# Mutating a minibinder against a Rothia pyridoxamine 5'-phosphate oxidase family protein

Target sequence: MVENPIKNLTEERCWELLEAHEFGRLALAVGGEVDIYPVNYVAHGQKIYFRTAEGQKLSEVVISRKAAFEIDEIVDGTARSVVVHGNAQWLTSEADLTAVEALGLRTYAPTYKTNWVEVEPTSVSGREFEIGEEPTDEL

Starting binder sequence: QLSLAEIVRKIFRRIFFKIANPIMKKRDELEDPDDEEFSKKALRILRKFLKIQRKAMKIAEEVDELINQ

The target was a pyridoxamine 5'-phosphate oxidase family protein from Rothia. The site centred on a short target helix bearing Leu58, Val62 and Ile63, flanked by Glu54, Trp90 and the turn around Gly31. The 69-residue binder met it with two helices: the first ran past target Glu54, Trp90 and Val62, and the second past Gly31, Ile63 and Gly55.

All structures and binding effects described here were predicted by computation, and none was measured in a laboratory. Each design carried one mutation relative to the reference, meaning the best design so far, which was initially the starting binder.

## Arg9 to Tyr

Mutating Arg9 to Tyr in the binder's first helix left predicted affinity about the same. Arginine had rested against target Tyr112. Tyrosine also reached Glu54 and Lys113, and hydrogen-bonded to Glu54 and the Tyr112 backbone. These added contacts brought no evident benefit, and the reference kept Arg9.

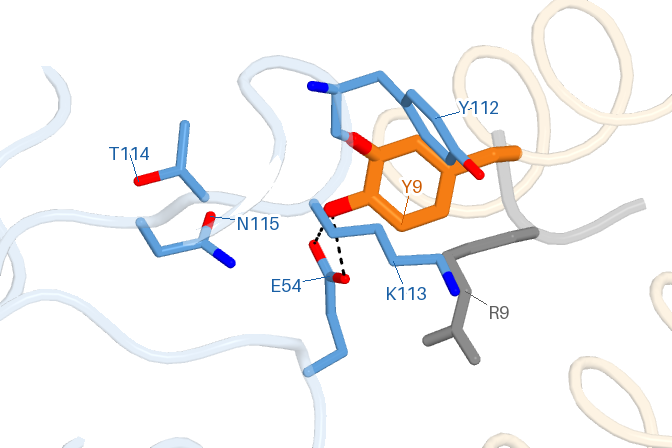
Binder Arg9 (gray) to Tyr (orange), with target residues including Glu54, Tyr112 and Lys113 in blue. Throughout, dashed lines are the polar contacts of just the one model drawn; the description keeps to bonds found in a majority of the models.

## Met24 to Lys

Met24 to Lys, further along the first helix, also made little difference to predicted affinity. Methionine had lain against target Val62 and Trp90, which lysine only grazed. Binder Asn21 gained contact with Trp90, perhaps offsetting the loss. The mutation was not kept.

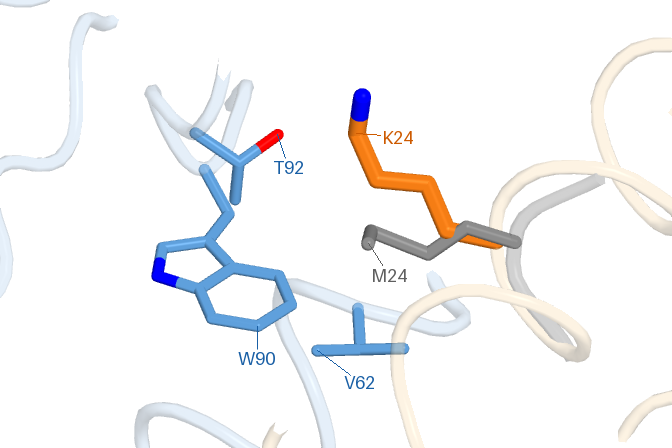
Binder Met24 to Lys beside target Val62, Trp90 and Thr92.

## Met24 to Trp

Predicted affinity decreased with Met24 to Trp. The design could not be placed reliably on the target, so its contacts were unknown. A rigid indole may have been too bulky for the space by target Val62 and Trp90, where flexible methionine and lysine were tolerated.

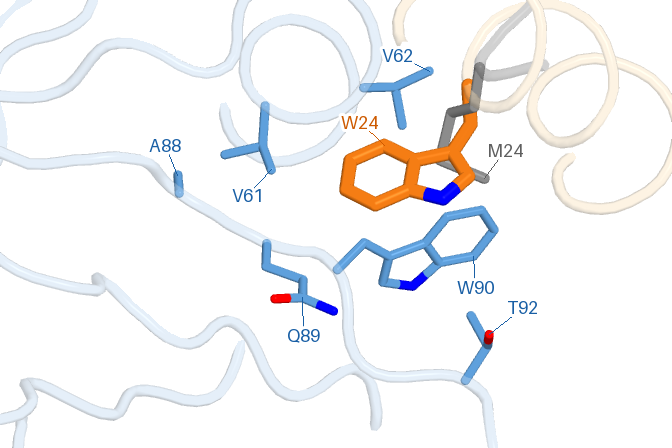
Binder Met24 to Trp near target Val61, Val62, Trp90 and Thr92.

## Phe16 to Val

Changing Phe16 to Val in the first helix decreased predicted affinity. The ring had contacted target Glu54, Leu58 and Trp90, and no dependable binding arrangement emerged for valine. Its short, branched side chain probably could not span those residues, and it is also less favorable in a helix.

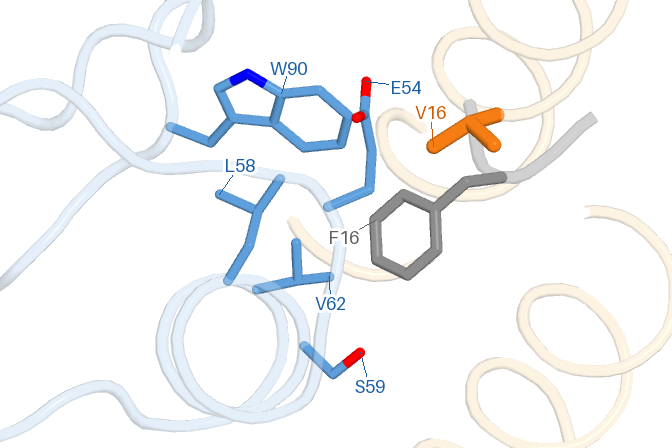
Binder Phe16 to Val among target Glu54, Leu58, Val62 and Trp90.

## Arg14 to Lys

With Arg14 to Lys, also in the first helix, predicted affinity was essentially unchanged. Neither side chain made lasting contact with the target, and both were positively charged, which plausibly explained the indifference. The starting binder remained the reference.

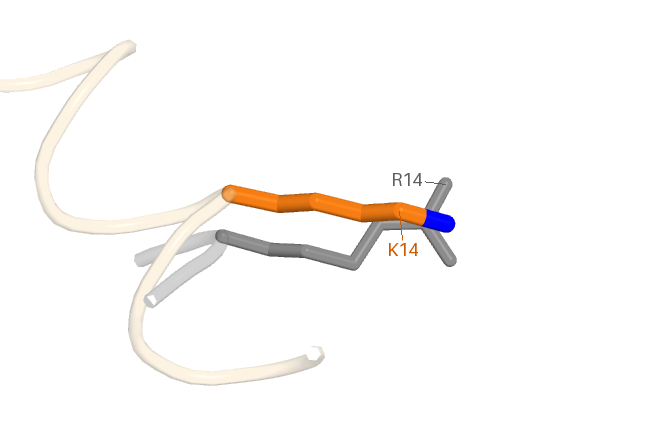
Binder Arg14 to Lys, with no target residue near enough to be shown.

## Arg27 to Tyr

Arg27 to Tyr, late in the first helix, decreased predicted affinity. Arginine had hydrogen-bonded to the backbone of target Val61 and Val62 and touched Ile63 and Arg65, despite the latter's like charge. The tyrosine complex was too uncertain to interpret. A guanidinium group suits the exposed carbonyls at the end of a helix, and a lone hydroxyl was probably a poor substitute.

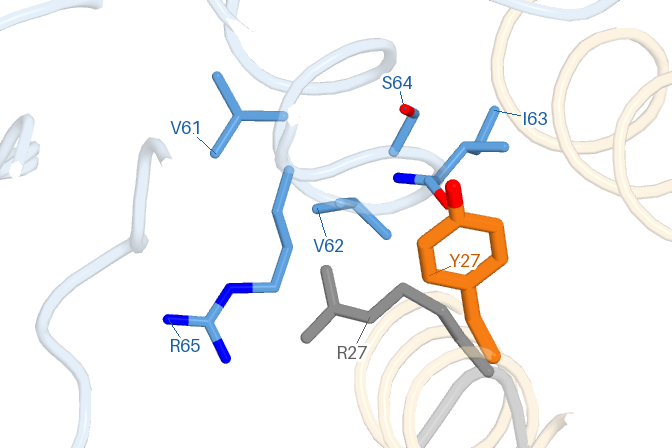
Binder Arg27 to Tyr, superimposed on the reference pose, with target Val61 through Arg65.

## Ala20 to Met

Predicted affinity decreased on mutating Ala20 to Met in the first helix. Alanine's methyl group had sat directly against target Val62. The new design had no trustworthy pose, but a longer side chain may have held the binder away from the target helix.

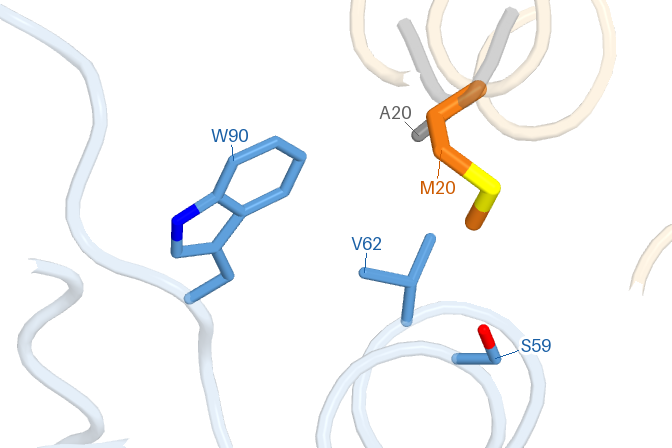
Binder Ala20 to Met near target Ser59, Val62 and Trp90.

## Ala20 to Leu

Ala20 to Leu likewise decreased predicted affinity, and the binder's placement was again uncertain. Leucine and methionine are both hydrophobic and comfortable in helices, so limited room beside target Val62 was the likeliest shared problem. Ala20 stayed.

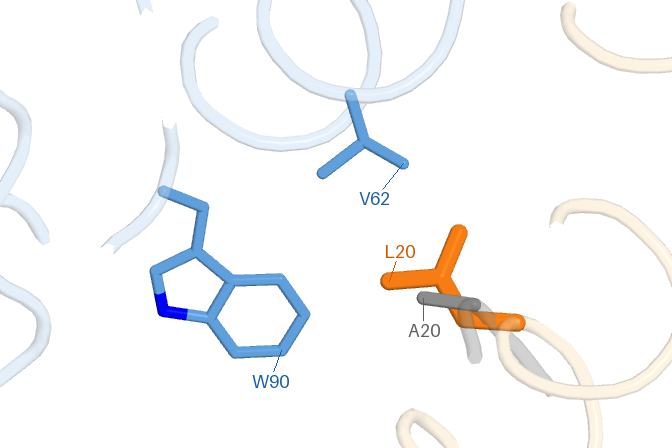
Binder Ala20 to Leu beside target Val62 and Trp90.

## Gln53 to Arg

Gln53 to Arg, in the second helix, increased predicted affinity. Glutamine had scarcely reached target Glu54, whereas the longer arginine hydrogen-bonded to its backbone. Positive charge near an acidic residue may also have helped, although no salt bridge appeared. Elsewhere, binder Phe16 gained contact with target Val62, and binder Arg9 left target Tyr112. This design became the reference.

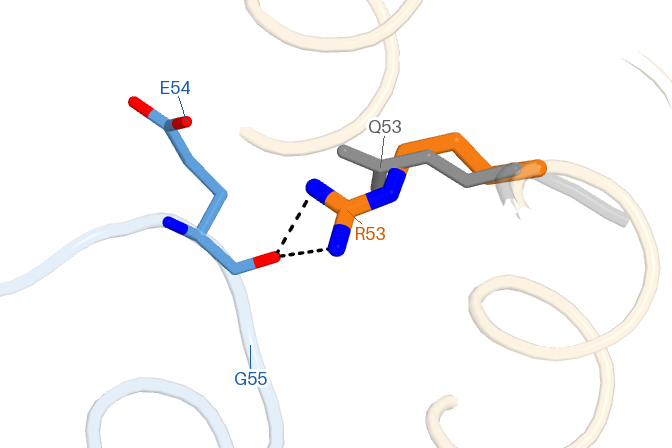
Binder Gln53 to Arg beside target Glu54 and Gly55.

## Phe17 to Arg

Mutating Phe17 to Arg in the first helix increased predicted affinity. Phenylalanine had contacted target Trp90 and Thr92, while arginine retained only Trp90, and binder Leu46 lost contact with target Val62. The contacts therefore did not explain the gain. Arginine can interact favorably with an aromatic ring and tolerates water well, either of which might have contributed. The new reference carried Arg17 and Arg53.

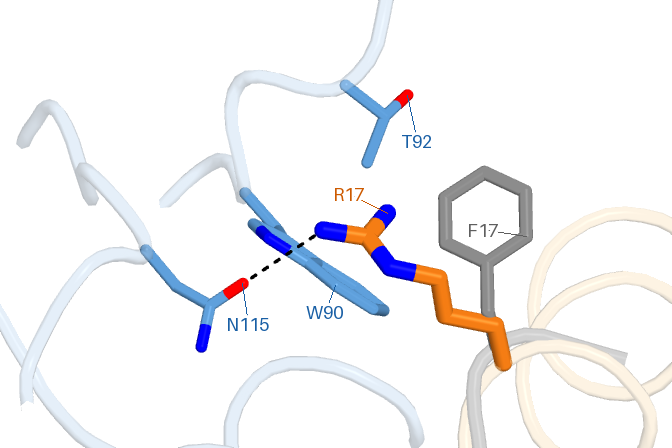
Binder Phe17 to Arg with target Trp90, Thr92 and Asn115.

## Leu43 to Thr

A decrease in predicted affinity followed Leu43 to Thr in the second helix. Leucine had nestled against target Val30 and Ile63, which the shorter, more polar threonine only brushed. Binder Lys40 also lost target Gly31, although binder Leu46 regained target Val62. Poorer coverage of this hydrophobic patch was the probable cost, and Leu43 was retained.

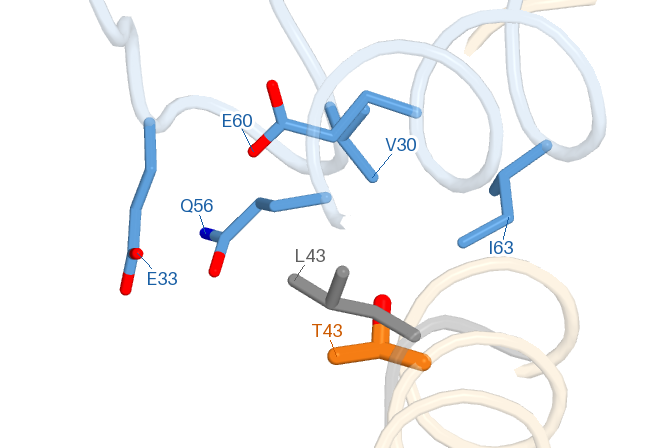
Binder Leu43 to Thr near target Val30, Glu33, Glu60 and Ile63.

## Arg53 to Gln

Reverting Arg53 to Gln decreased predicted affinity sharply. The hydrogen bond to the target Glu54 backbone disappeared, leaving only a glancing contact. Binder Arg17 gained target Thr92 and binder Leu46 gained target Val62, but these did not compensate. The reversal supported the value of Arg53, now in a binder containing Arg17.

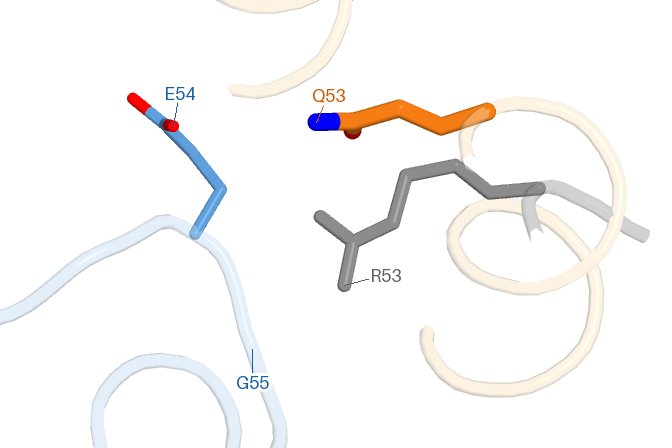
Binder Arg53 to Gln beside target Glu54 and Gly55.

## Ala20 to Ile

Ala20 to Ile caused a large decrease in predicted affinity. Isoleucine touched target Trp90 as well as Val62, but binder Phe16 and Ile23 both lost their contact with Val62. Binder Arg27 also traded a backbone hydrogen bond with target Val61 for one with Ile63. The larger residue appeared to gain contact at its neighbors' expense, consistent with the crowding inferred for methionine and leucine.

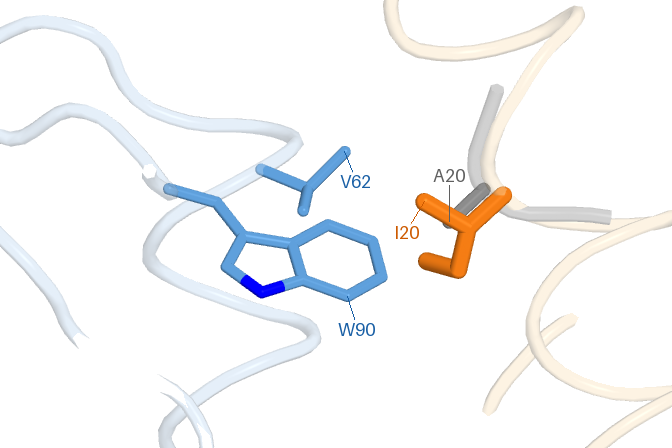
Binder Ala20 to Ile beside target Val62 and Trp90.

## Arg53 to Trp

Predicted affinity held roughly steady with Arg53 to Trp. Tryptophan lay against target Glu54 in place of the backbone hydrogen bond. Binder Arg13 gained a hydrogen bond to the target Tyr112 backbone, binder Arg27 reached target Ser64, and target Val62 exchanged its contact with binder Phe16 for one with Leu46. The ring's broad surface and these adjustments may have balanced the lost bond. The reference kept Arg53.

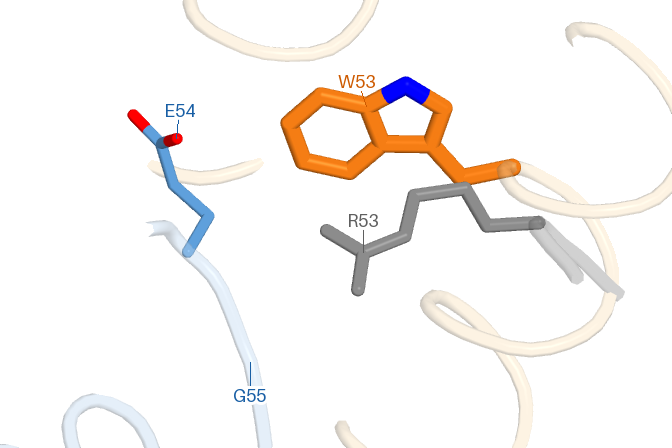
Binder Arg53 to Trp beside target Glu54 and Gly55.

## Phe16 to Leu

Changing Phe16 to Leu greatly decreased predicted affinity. Leucine still touched target Glu54 and Trp90 but lost Leu58, Ser59 and Val62, all on the central helix. Gains elsewhere, including a salt bridge from binder Asp28 to target Arg65 and a hydrogen bond from binder Arg13 to target Thr114, did not make up the difference. Together with the valine design, this suggested that position 16 needed the ring's size and shape as well as its hydrophobicity.

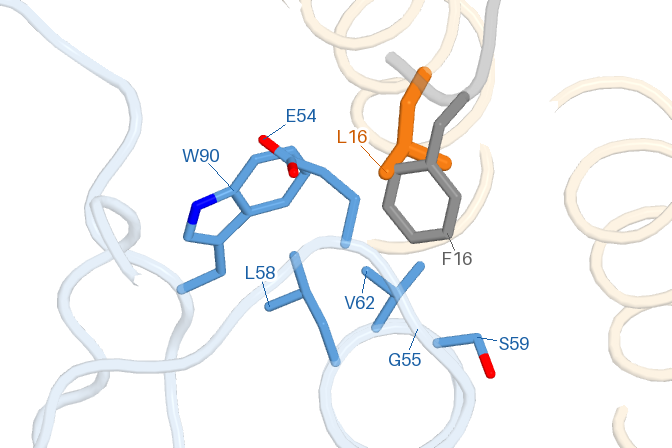
Binder Phe16 to Leu among target Glu54, Leu58, Ser59, Val62 and Trp90.

## Arg53 to His

With Arg53 to His, predicted affinity decreased. Histidine lost the bond to target Glu54 and made no persistent contact of its own, although binder Arg17 and Leu46 picked up target Thr92 and Val62, respectively. Like glutamine, it seemed too short to cross a gap that arginine and tryptophan could bridge.

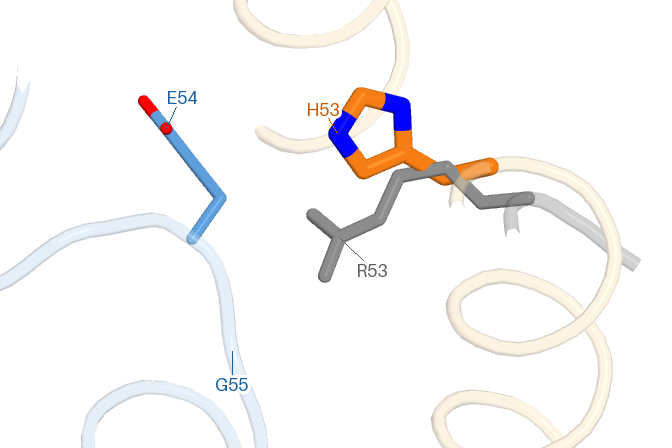
Binder Arg53 to His near target Glu54 and Gly55.

## Ile23 to Val

Ile23 to Val, in the first helix, had no appreciable effect on predicted affinity. Both side chains contacted target Val62 and Ile63, so isoleucine's extra carbon appeared dispensable. The reference was unchanged.

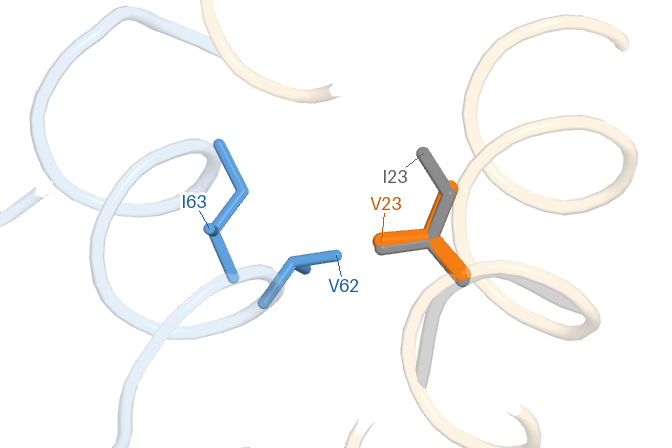
Binder Ile23 to Val beside target Val62 and Ile63.

## Ser39 to Gln

Predicted affinity increased with Ser39 to Gln in the second helix. Serine had only skimmed target Val30, Gly31 and Ile63. Glutamine settled against Val30 and Ile63 and hydrogen-bonded to the Gly31 backbone. Its length and terminal amide probably suited a spot where nonpolar side chains bordered accessible backbone. Binder Arg27 gained target Ser64, while binder Leu43 lost target Val30. The mutation was kept.

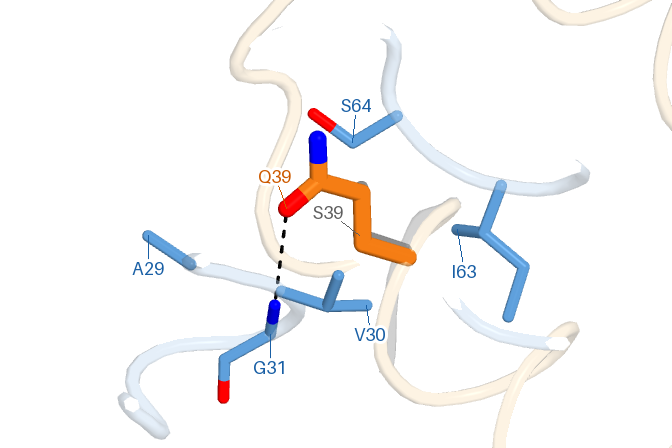
Binder Ser39 to Gln near target Val30, Gly31 and Ile63.

## The design combining Phe17 to Arg, Ser39 to Gln and Gln53 to Arg

Best binder sequence: QLSLAEIVRKIFRRIFRKIANPIMKKRDELEDPDDEEFQKKALRILRKFLKIRRKAMKIAEEVDELINQ

With these three mutations, predicted affinity increased greatly over the starting binder, and the interface was modelled with confidence.

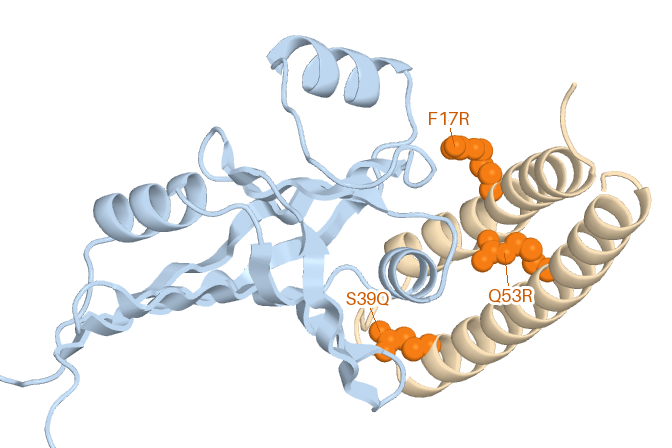
The whole final complex, with the target pale blue, the binder pale orange, and binder Arg17, Gln39 and Arg53 as orange spheres.

## What the predictions favored

The predictions favored a close hydrophobic fit around target Leu58, Val62, Ile63 and Trp90. On the binder, this meant aromatic Phe16, small Ala20 and nonpolar Leu43. Ile23 and Met24 shared this surface and tolerated valine and lysine, respectively, while Ala42 and Leu46 contacted it but were never varied.

Around that core, long polar side chains that reached the target backbone were preferred: binder Arg27 at target Val61 and Val62, Gln39 at Gly31, and Arg53 at Glu54, where tryptophan served about as well. Arginine was also favored over phenylalanine at binder position 17, beside target Trp90. Salt bridges joined binder Arg13, Asp34 and Arg47 to target Glu54, Lys66 and Glu33, respectively, although their contributions were untested.

The predictions argued against enlarging binder Ala20, shrinking Phe16, or placing tryptophan at 24, tyrosine at 27, threonine at 43, or glutamine or histidine at 53. Extra contact alone did not ensure higher predicted affinity, particularly when it disturbed the fit around target Val62.